Nanobody substitutions at a mixed surface of RuvC

The site on bacterial RuvC, the endonuclease that resolves Holliday junctions, posed a mixed chemical problem. Hydrophobic helical side chains lay beside loops bearing serines, tyrosines and charged groups, so a binder had to cover a greasy patch while satisfying its polar neighbours. All structures and changes in binding described here were computed, and none was confirmed by measurement.

Target sequence: MLTLGIDPGLARIGYGVVSSDGDTVALLDYGCLETHPGTPYPDRLKYIYDSVRRLVRRYKPDAVALESLFFFRNARTVMKVSEARGVIVLAIGTCHVPAFEYTPQQVKQAVSSYGMESKKNVEIAVRQILGVEEHITPDDTADAIAIALCHTFTGAYREAVLAEETDDCSD

Starting nanobody (VHH): QVQLQESGGGLVQAGGSLRLSCAASGNTSGIYFMGWYRQAPGKEREFVAGIILRAINYADSVKGRFTISRDNAKNTVYLQMNSLKPEDTAVYYCAARKMGNPEEYWGQGTQVTVSS

Predicted complex (target, then binder):
């Protein structure tokens, strides 16, 4: 099973690709998409759309895992990140791949320990789980790998966010 | 199914040490988490220490005093408890989770009592 994890954002969008055979887990690739605040907003969104589609086509994952957006009181920032997230979901939907959502809490519990509120850095947890000695930067990339691991460990129990779209688009 | 068997609990004086063991048996393929929880009388069950694949985690209250480790066979996890305090008195439970299985697996628990 191949899982593409995406940490949604506007300026930075982390991604990670994790494979599993049910007993072992391996990190295949990771990176970060970036958009510049000086670029017109619609062009930033188009770049995100095109880039996510390229990622899905390149890796051909069995699933895409996303972090859920929690509502915060900073409405201006939340609105733009929410719009960027919507573009990411749309791009995945055009690629005939099921997508799954996880809360930040679910992701952290999956990589730190079940039922624990941990102050452990997500980047450190991810490296320890996967046996990666190199520092993973930026934090958005480490978060995306954690999202992919969360799906890898627990995704069999979840209903896909885009399952209906996948059914509509299947050949 | 996975069966978990805990051992090593008992009565110890404050400042003392105990070593808990948890052996997993049955269909153990795909276990990605093994760990320890504890429940004191009248309190909620709380996380103590755990291993996710090769990553180790501790609750803040036990860091530096407790050490979790795994047998090379990957079916047994240990909890070395040093510098024990009366606050560590609880029933200690072993837990495991498997990839692709919705069940959490729990042991029966082992009592740890720390006298002052």
């Amino acid at each position: 099973m191949l899982t593409l994890g995406i940490d949604p954002g506007l300026a930075r969008i982390g991604y990670g690709v994790v494979s599993s055979d049910g007993d072992t887990v391996a990190l295949l690739d990771y990176g970060c998409l970036e958009t510049h605040p000086g670029t017109p907003y619609p062009d930033r969104l188009k770049y995100i759309y095109d880039s996510v589609r390229r990622l899905v086509r390149r890796y051909k994952p069995d699933a895409v895992a996303l972090e859920s957006l929690f509502f915060f009181r900073n409405a201006r920032t939340v609105m733009k990140v929410s719009e960027a997230r919507g573009v990411i979901v749309l791009a995945i939907g055009t690629c005939h791949v099921p997508a799954f959502e996880y809360t930040p809490q679910q992701v952290k519990q999956a990589v730190s320990s079940y039922g624990m509120e941990s102050k452990k850095n997500v980047e450190i947890a991810v490296r320890q789980i996967l046996g990666v000695e190199e520092h993973i930067t930026p934090d958005d990339t480490a978060d995306a790998i954690a999202i992919a691991l969360c799906h890898t460990f627990t995704g069999a129990y979840r209903e896909a966010v885009l399952a209906e779209e996948t059914d509509d688009c299947s050949d | 199914q996975v069966q978990l068997q805990e051992s090593g609990g008992g009565l110890v004086q404050a400042g003392g040490s105990l070593r808990l063991s948890c052996a997993a048996s049955g269909n153990t393929s795909g276990i990605y988490f093994m760990g320890w929880y504890r429940q004191a009388p009248g309190k909620e069950r709380e996380f103590v220490a755990g291993i996710i694949l090769r990553a180790i985690n501790y609750a803040d209250s036990v860091k530096g005093r407790f050490t979790i480790s795994r047998d090379n066979a990957k079916n047994t996890v240990y909890l070395q408890m040093n510098s024990l305090k009366p606050e560590d008195t609880a029933v200690y439970y072993c837990a495991a989770r498997k990839m692709g299985n919705p069940e959490e697996y729990w042991g029966q628990g082992t009592q740890v009592t720390v006298s002052s």

Numbering runs sequentially along each chain, without an antibody scheme. Every substitution was in the nanobody, and RuvC residues are marked "target". Each variant was built on the reference, the best design up to that point.

Variant 1. N101→Y + E104→Q changed CDR3, where N101 grazed target Y157 and E104 rested on target Y114. Binding was predicted to be better, and this became the reference. Y101 packed against and hydrogen-bonded to target Y157 and made a backbone bond with target F153, while Q104 stayed on target Y114. The ring probably added useful contact, though the substitutions were not separated.

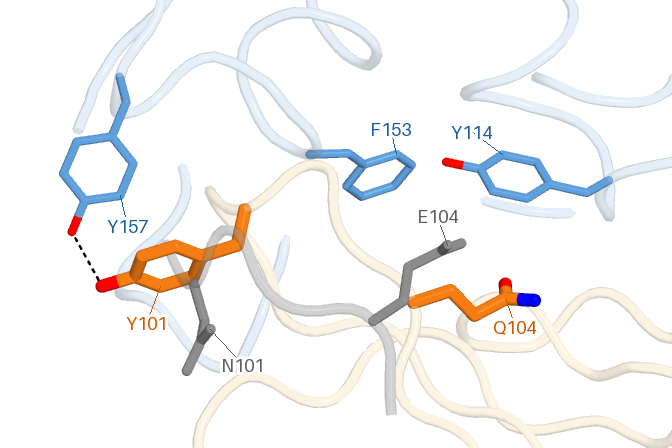
N101→Y + E104→Q near target Y114, F153 and Y157, with old side chains gray, new ones orange and target residues blue. Only one of the repeated predictions is pictured each time, with dashes for its possible hydrogen bonds; the text follows the consensus of the predictions, so the two can differ.

Variant 2. G30→K + A55→T replaced a CDR1 glycine whose backbone bonded to target D23 and a CDR2 alanine lying against target Q128 and I129. The predicted interface became far weaker. No reliable pose emerged. The branched threonine may have crowded the target helix, but the lysine could also have been responsible.

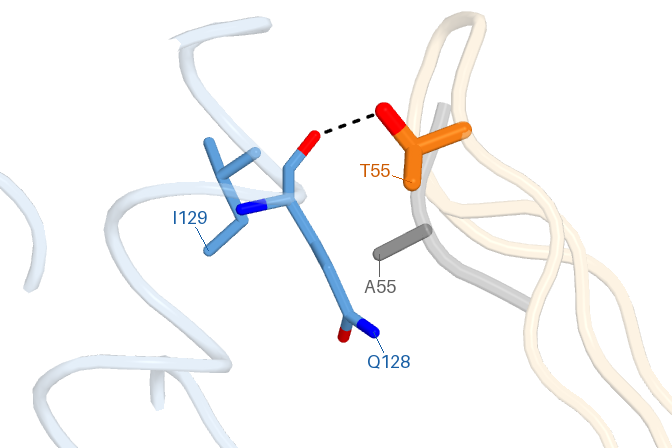
A55→T beside target Q128 and I129.

Variant 3. P102→G removed a CDR3 proline whose backbone hydrogen-bonded to target Y114. This binder was a weaker predicted hit than the reference. The glycine only brushed that tyrosine, and Y101 lost its backbone bond to target F153. Proline's rigidity may have supported those bonds in this particular background.

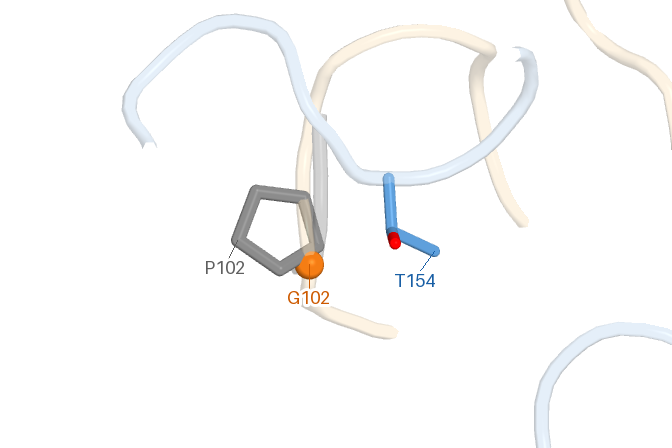
P102→G near target T154.

Variant 4. Y32→K exchanged the CDR1 ring that packed against target F153. Its computed binding was judged far worse. The complex could not be modelled with confidence, suggesting that a flexible, charged chain was a poor replacement for aromatic packing.

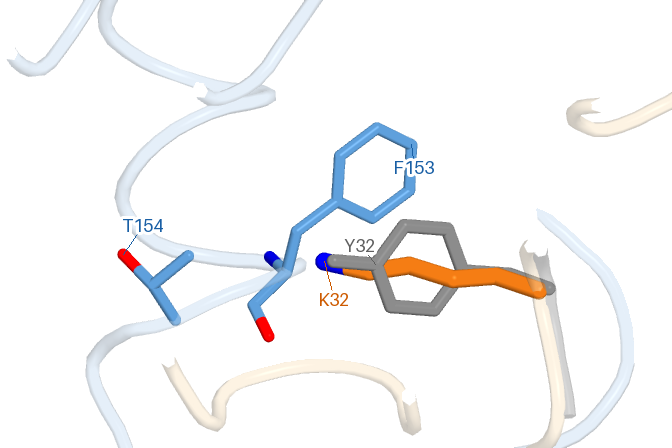
Y32→K laid onto the earlier design's pose, with target F153 and T154.

Variant 5. G30→R + Y101→N altered the glycine bonded to target D23 and the tyrosine engaging target F153 and Y157. The interface was expected to weaken. R30 kept the backbone bond and touched target G22, but N101 scarcely reached target Y157, and neighbouring CDR3 contacts disappeared. Losing the ring was the likelier cause, consistent with variant 1.

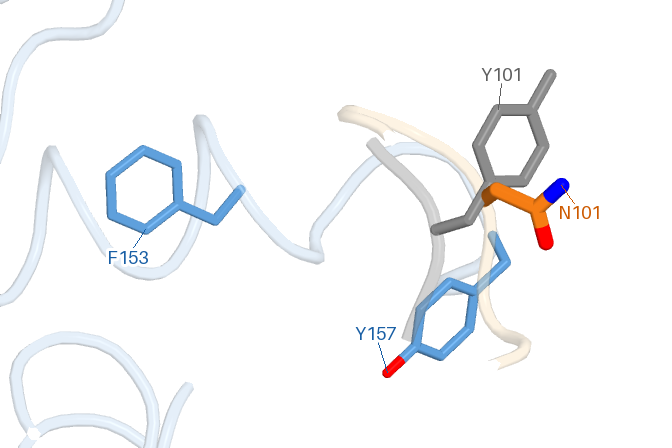
Y101→N beside target F153 and Y157.

Variant 6. L53→G + A55→L changed two CDR2 residues: L53 lay on target V25, I129 and F153, and A55 on target Q128 and I129. The result was a far weaker predicted hit. It had no credible pose. Either stripping the leucine from the hydrophobic patch or enlarging the alanine could have explained this.

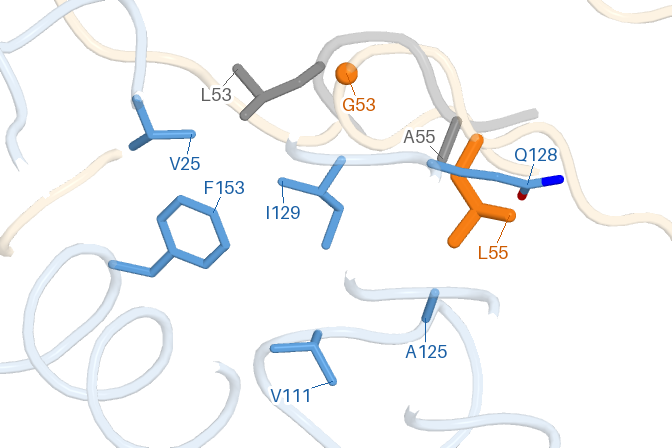
L53→G + A55→L among target V25, V111, A125, Q128, I129 and F153.

Variant 7. N57→E replaced a CDR2 asparagine that touched and hydrogen-bonded to target K120. Modelled binding was judged better, making this the reference. E57 formed a salt bridge with that lysine and bonded to both the side chain and backbone of target S113. A longer, negatively charged acceptor apparently suited this polar loop, despite some lost CDR3 contacts.

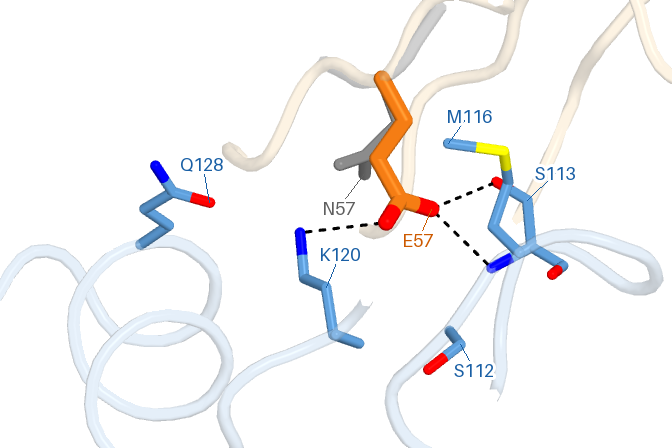
N57→E with target S112, S113, M116, K120 and Q128.

Variant 8. F33→L + I52→L changed a CDR1 ring resting on target S113 and a CDR2 isoleucine against target S112, I129 and F153. The predicted interface was neither stronger nor weaker, and the reference stayed. Both leucines kept those contacts, and L52 added target V111. One nonpolar side chain seemed to serve about as well as another.

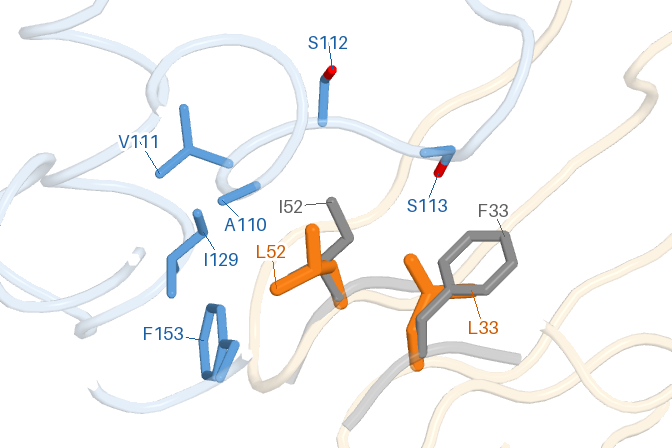
F33→L + I52→L among target A110, V111, S112, S113, I129 and F153.

Variant 9. G50→Q + A55→I enlarged two CDR2 residues, a glycine just reaching target S113 and the alanine against target Q128 and I129. This was a much weaker hit in the prediction. No dependable pose was found. All three enlargements of A55 had now fared badly, suggesting limited room, although each came with a second substitution.

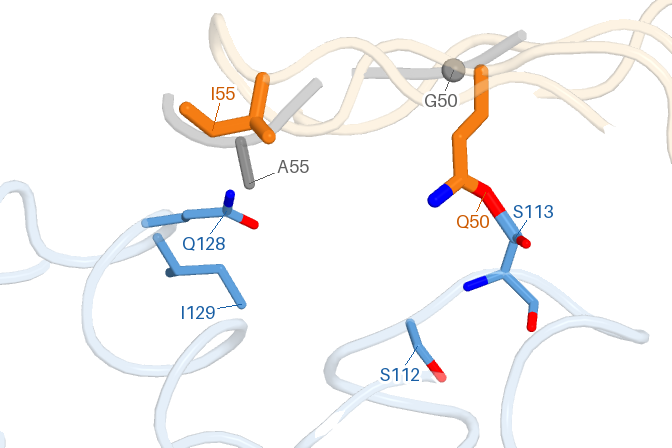
G50→Q + A55→I near target S112, S113, Q128 and I129.

Variant 10. G30→Y + Y32→N altered CDR1, where the G30 backbone bonded to target G22 and D23 and Y32 lay on target F153. Predicted binding was far worse than the reference's. The placement of the nanobody became uncertain. Given variant 4, losing the ring at position 32 may have sufficed, leaving the effect of Y30 unknown.

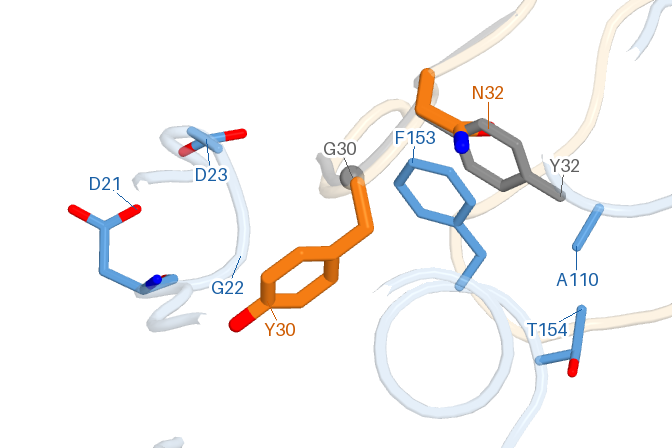
G30→Y + Y32→N laid onto the earlier design's pose, with target D21, G22, D23, A110, F153 and T154.

Variant 11. P102→G was tried on the current reference, in which the proline packed against target Y157. The computed interface remained about as strong, and the substitution was not kept. G102 lightly touched target F153 and T154, while gains and losses elsewhere seemed to balance. The contrast with variant 3 suggested that the proline's value depended on its surroundings.

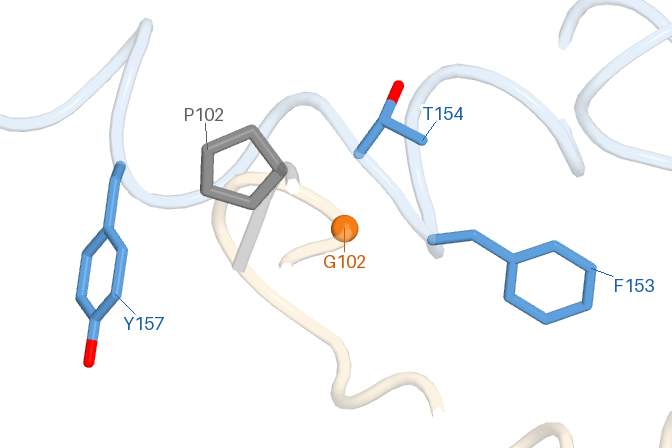
P102→G near target F153, T154 and Y157.

Variant 12. F33→Y + P102→G changed the ring on target S113 and the proline on target Y157. This binder was a stronger predicted hit and became the reference. Y33 kept its packing and added a hydrogen bond to target S113, while G102 only grazed target Y114. Since P102→G alone had made little difference in this background, the new hydroxyl probably supplied the gain.

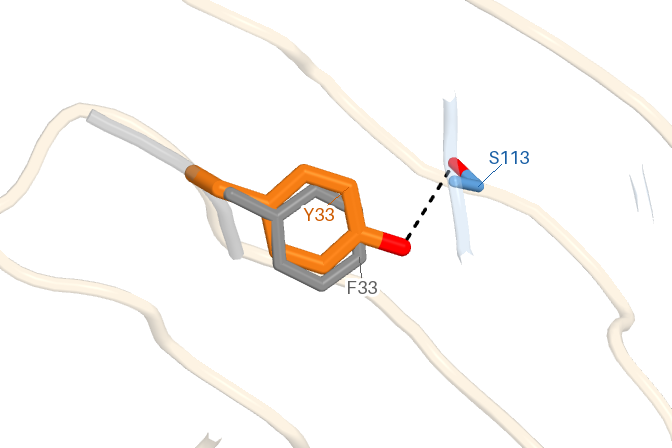
F33→Y beside target S113.

Variant 13. Y32→D put an acid in place of the ring against target F153. Its modelled binding was judged far worse. Again no trustworthy pose resulted. With both charges poorly tolerated, the loss of hydrophobic ring contact was the simplest explanation.

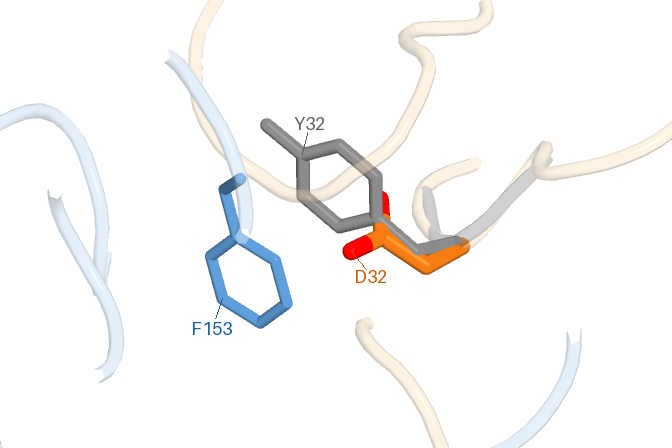
Y32→D laid onto the earlier design's pose, with target F153.

Variant 14. E57→Y + M99→R replaced the glutamate bound to target S113 and K120 and a CDR3 methionine lying across target G22, V25 and F153. The interface was predicted to be far weaker. Y57 bonded to the backbone of target V111 but lost the salt bridge and the bonds to target S113. R99 bonded to target S20, G22 and T152 but left target V25. The new hydrogen bonds apparently could not repay the lost charge pairing and nonpolar contact.

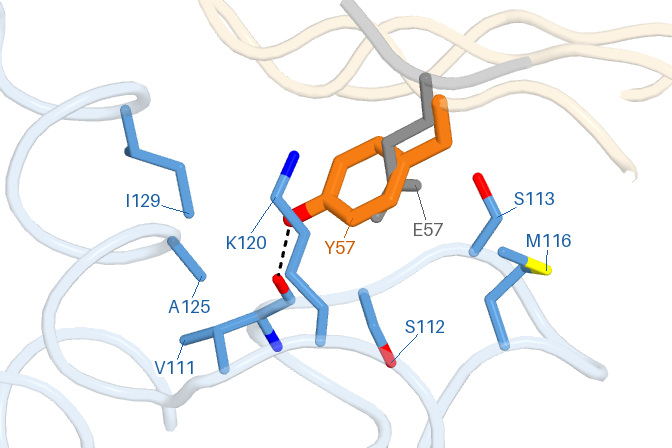
E57→Y among target V111, S112, S113, M116, K120, A125 and I129.

Variant 15. Y33→F + M99→I changed the tyrosine bonded to target S113 and the methionine on target G22, V25 and F153. This gave a weaker predicted hit. F33 still packed but could not hydrogen-bond, and the shorter I99 touched target D23 instead of target F153. Framework Y37 also lost hold of target Y114. Either substitution could have contributed.

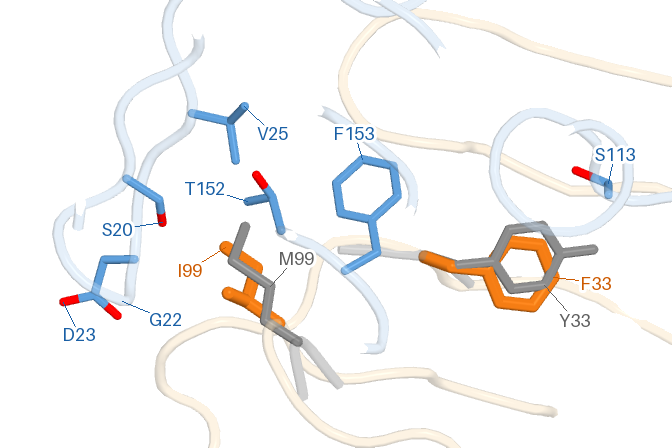
Y33→F + M99→I with target S20, G22, D23, V25, S113, T152 and F153.

Variant 16. I52→L changed only the isoleucine against target S112 and I129. Computed binding was judged equivalent, so the reference stayed. L52 additionally reached target V111 and F153, but R54 lost packing on target I129 and G131, possibly cancelling the benefit.

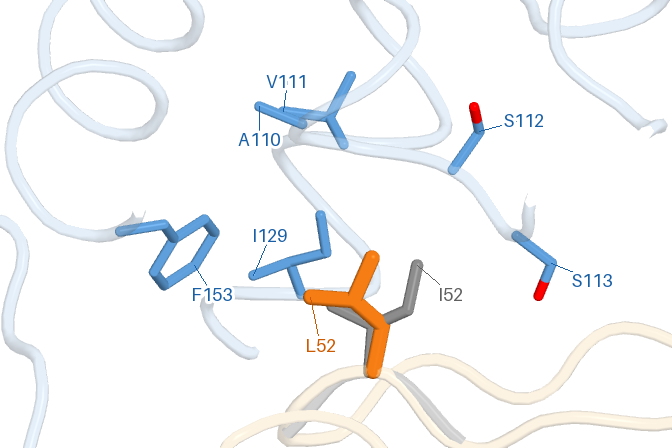
I52→L among target A110, V111, S112, S113, I129 and F153.

The best design was variant 12, carrying F33→Y + N57→E + N101→Y + P102→G + E104→Q. It had a confidently modelled interface and was predicted to bind far better than the starting nanobody.

Final sequence: QVQLQESGGGLVQAGGSLRLSCAASGNTSGIYYMGWYRQAPGKEREFVAGIILRAIEYADSVKGRFTISRDNAKNTVYLQMNSLKPEDTAVYYCAARKMGYGEQYWGQGTQVTVSS

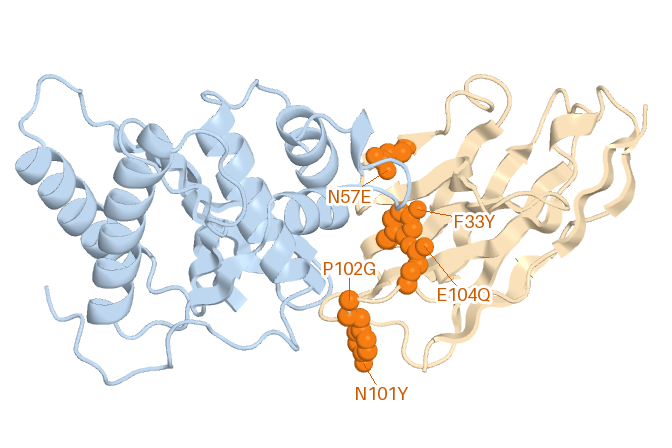
The final complex, with the target pale blue, the nanobody pale orange and side chains that differ from the start as orange spheres.

Overall, the predictions favored nonpolar cover for target V25, I129 and F153: an aromatic ring at nanobody position 32, leucine at 53, methionine at 99, and isoleucine or leucine at 52. At the polar loop they favored glutamate at 57 for target K120 and S113, and a tyrosine hydroxyl at 33 for the same serine. Tyrosine at 101 suited target Y157. Y37, F47, R54, D60 and R97 also contacted the target but were never varied.

The predictions most clearly disfavored a charge at position 32. Enlarging G30, G50 or A55, shrinking L53, and replacing E57 or M99 in the final design also looked unfavorable, although that evidence came from paired substitutions.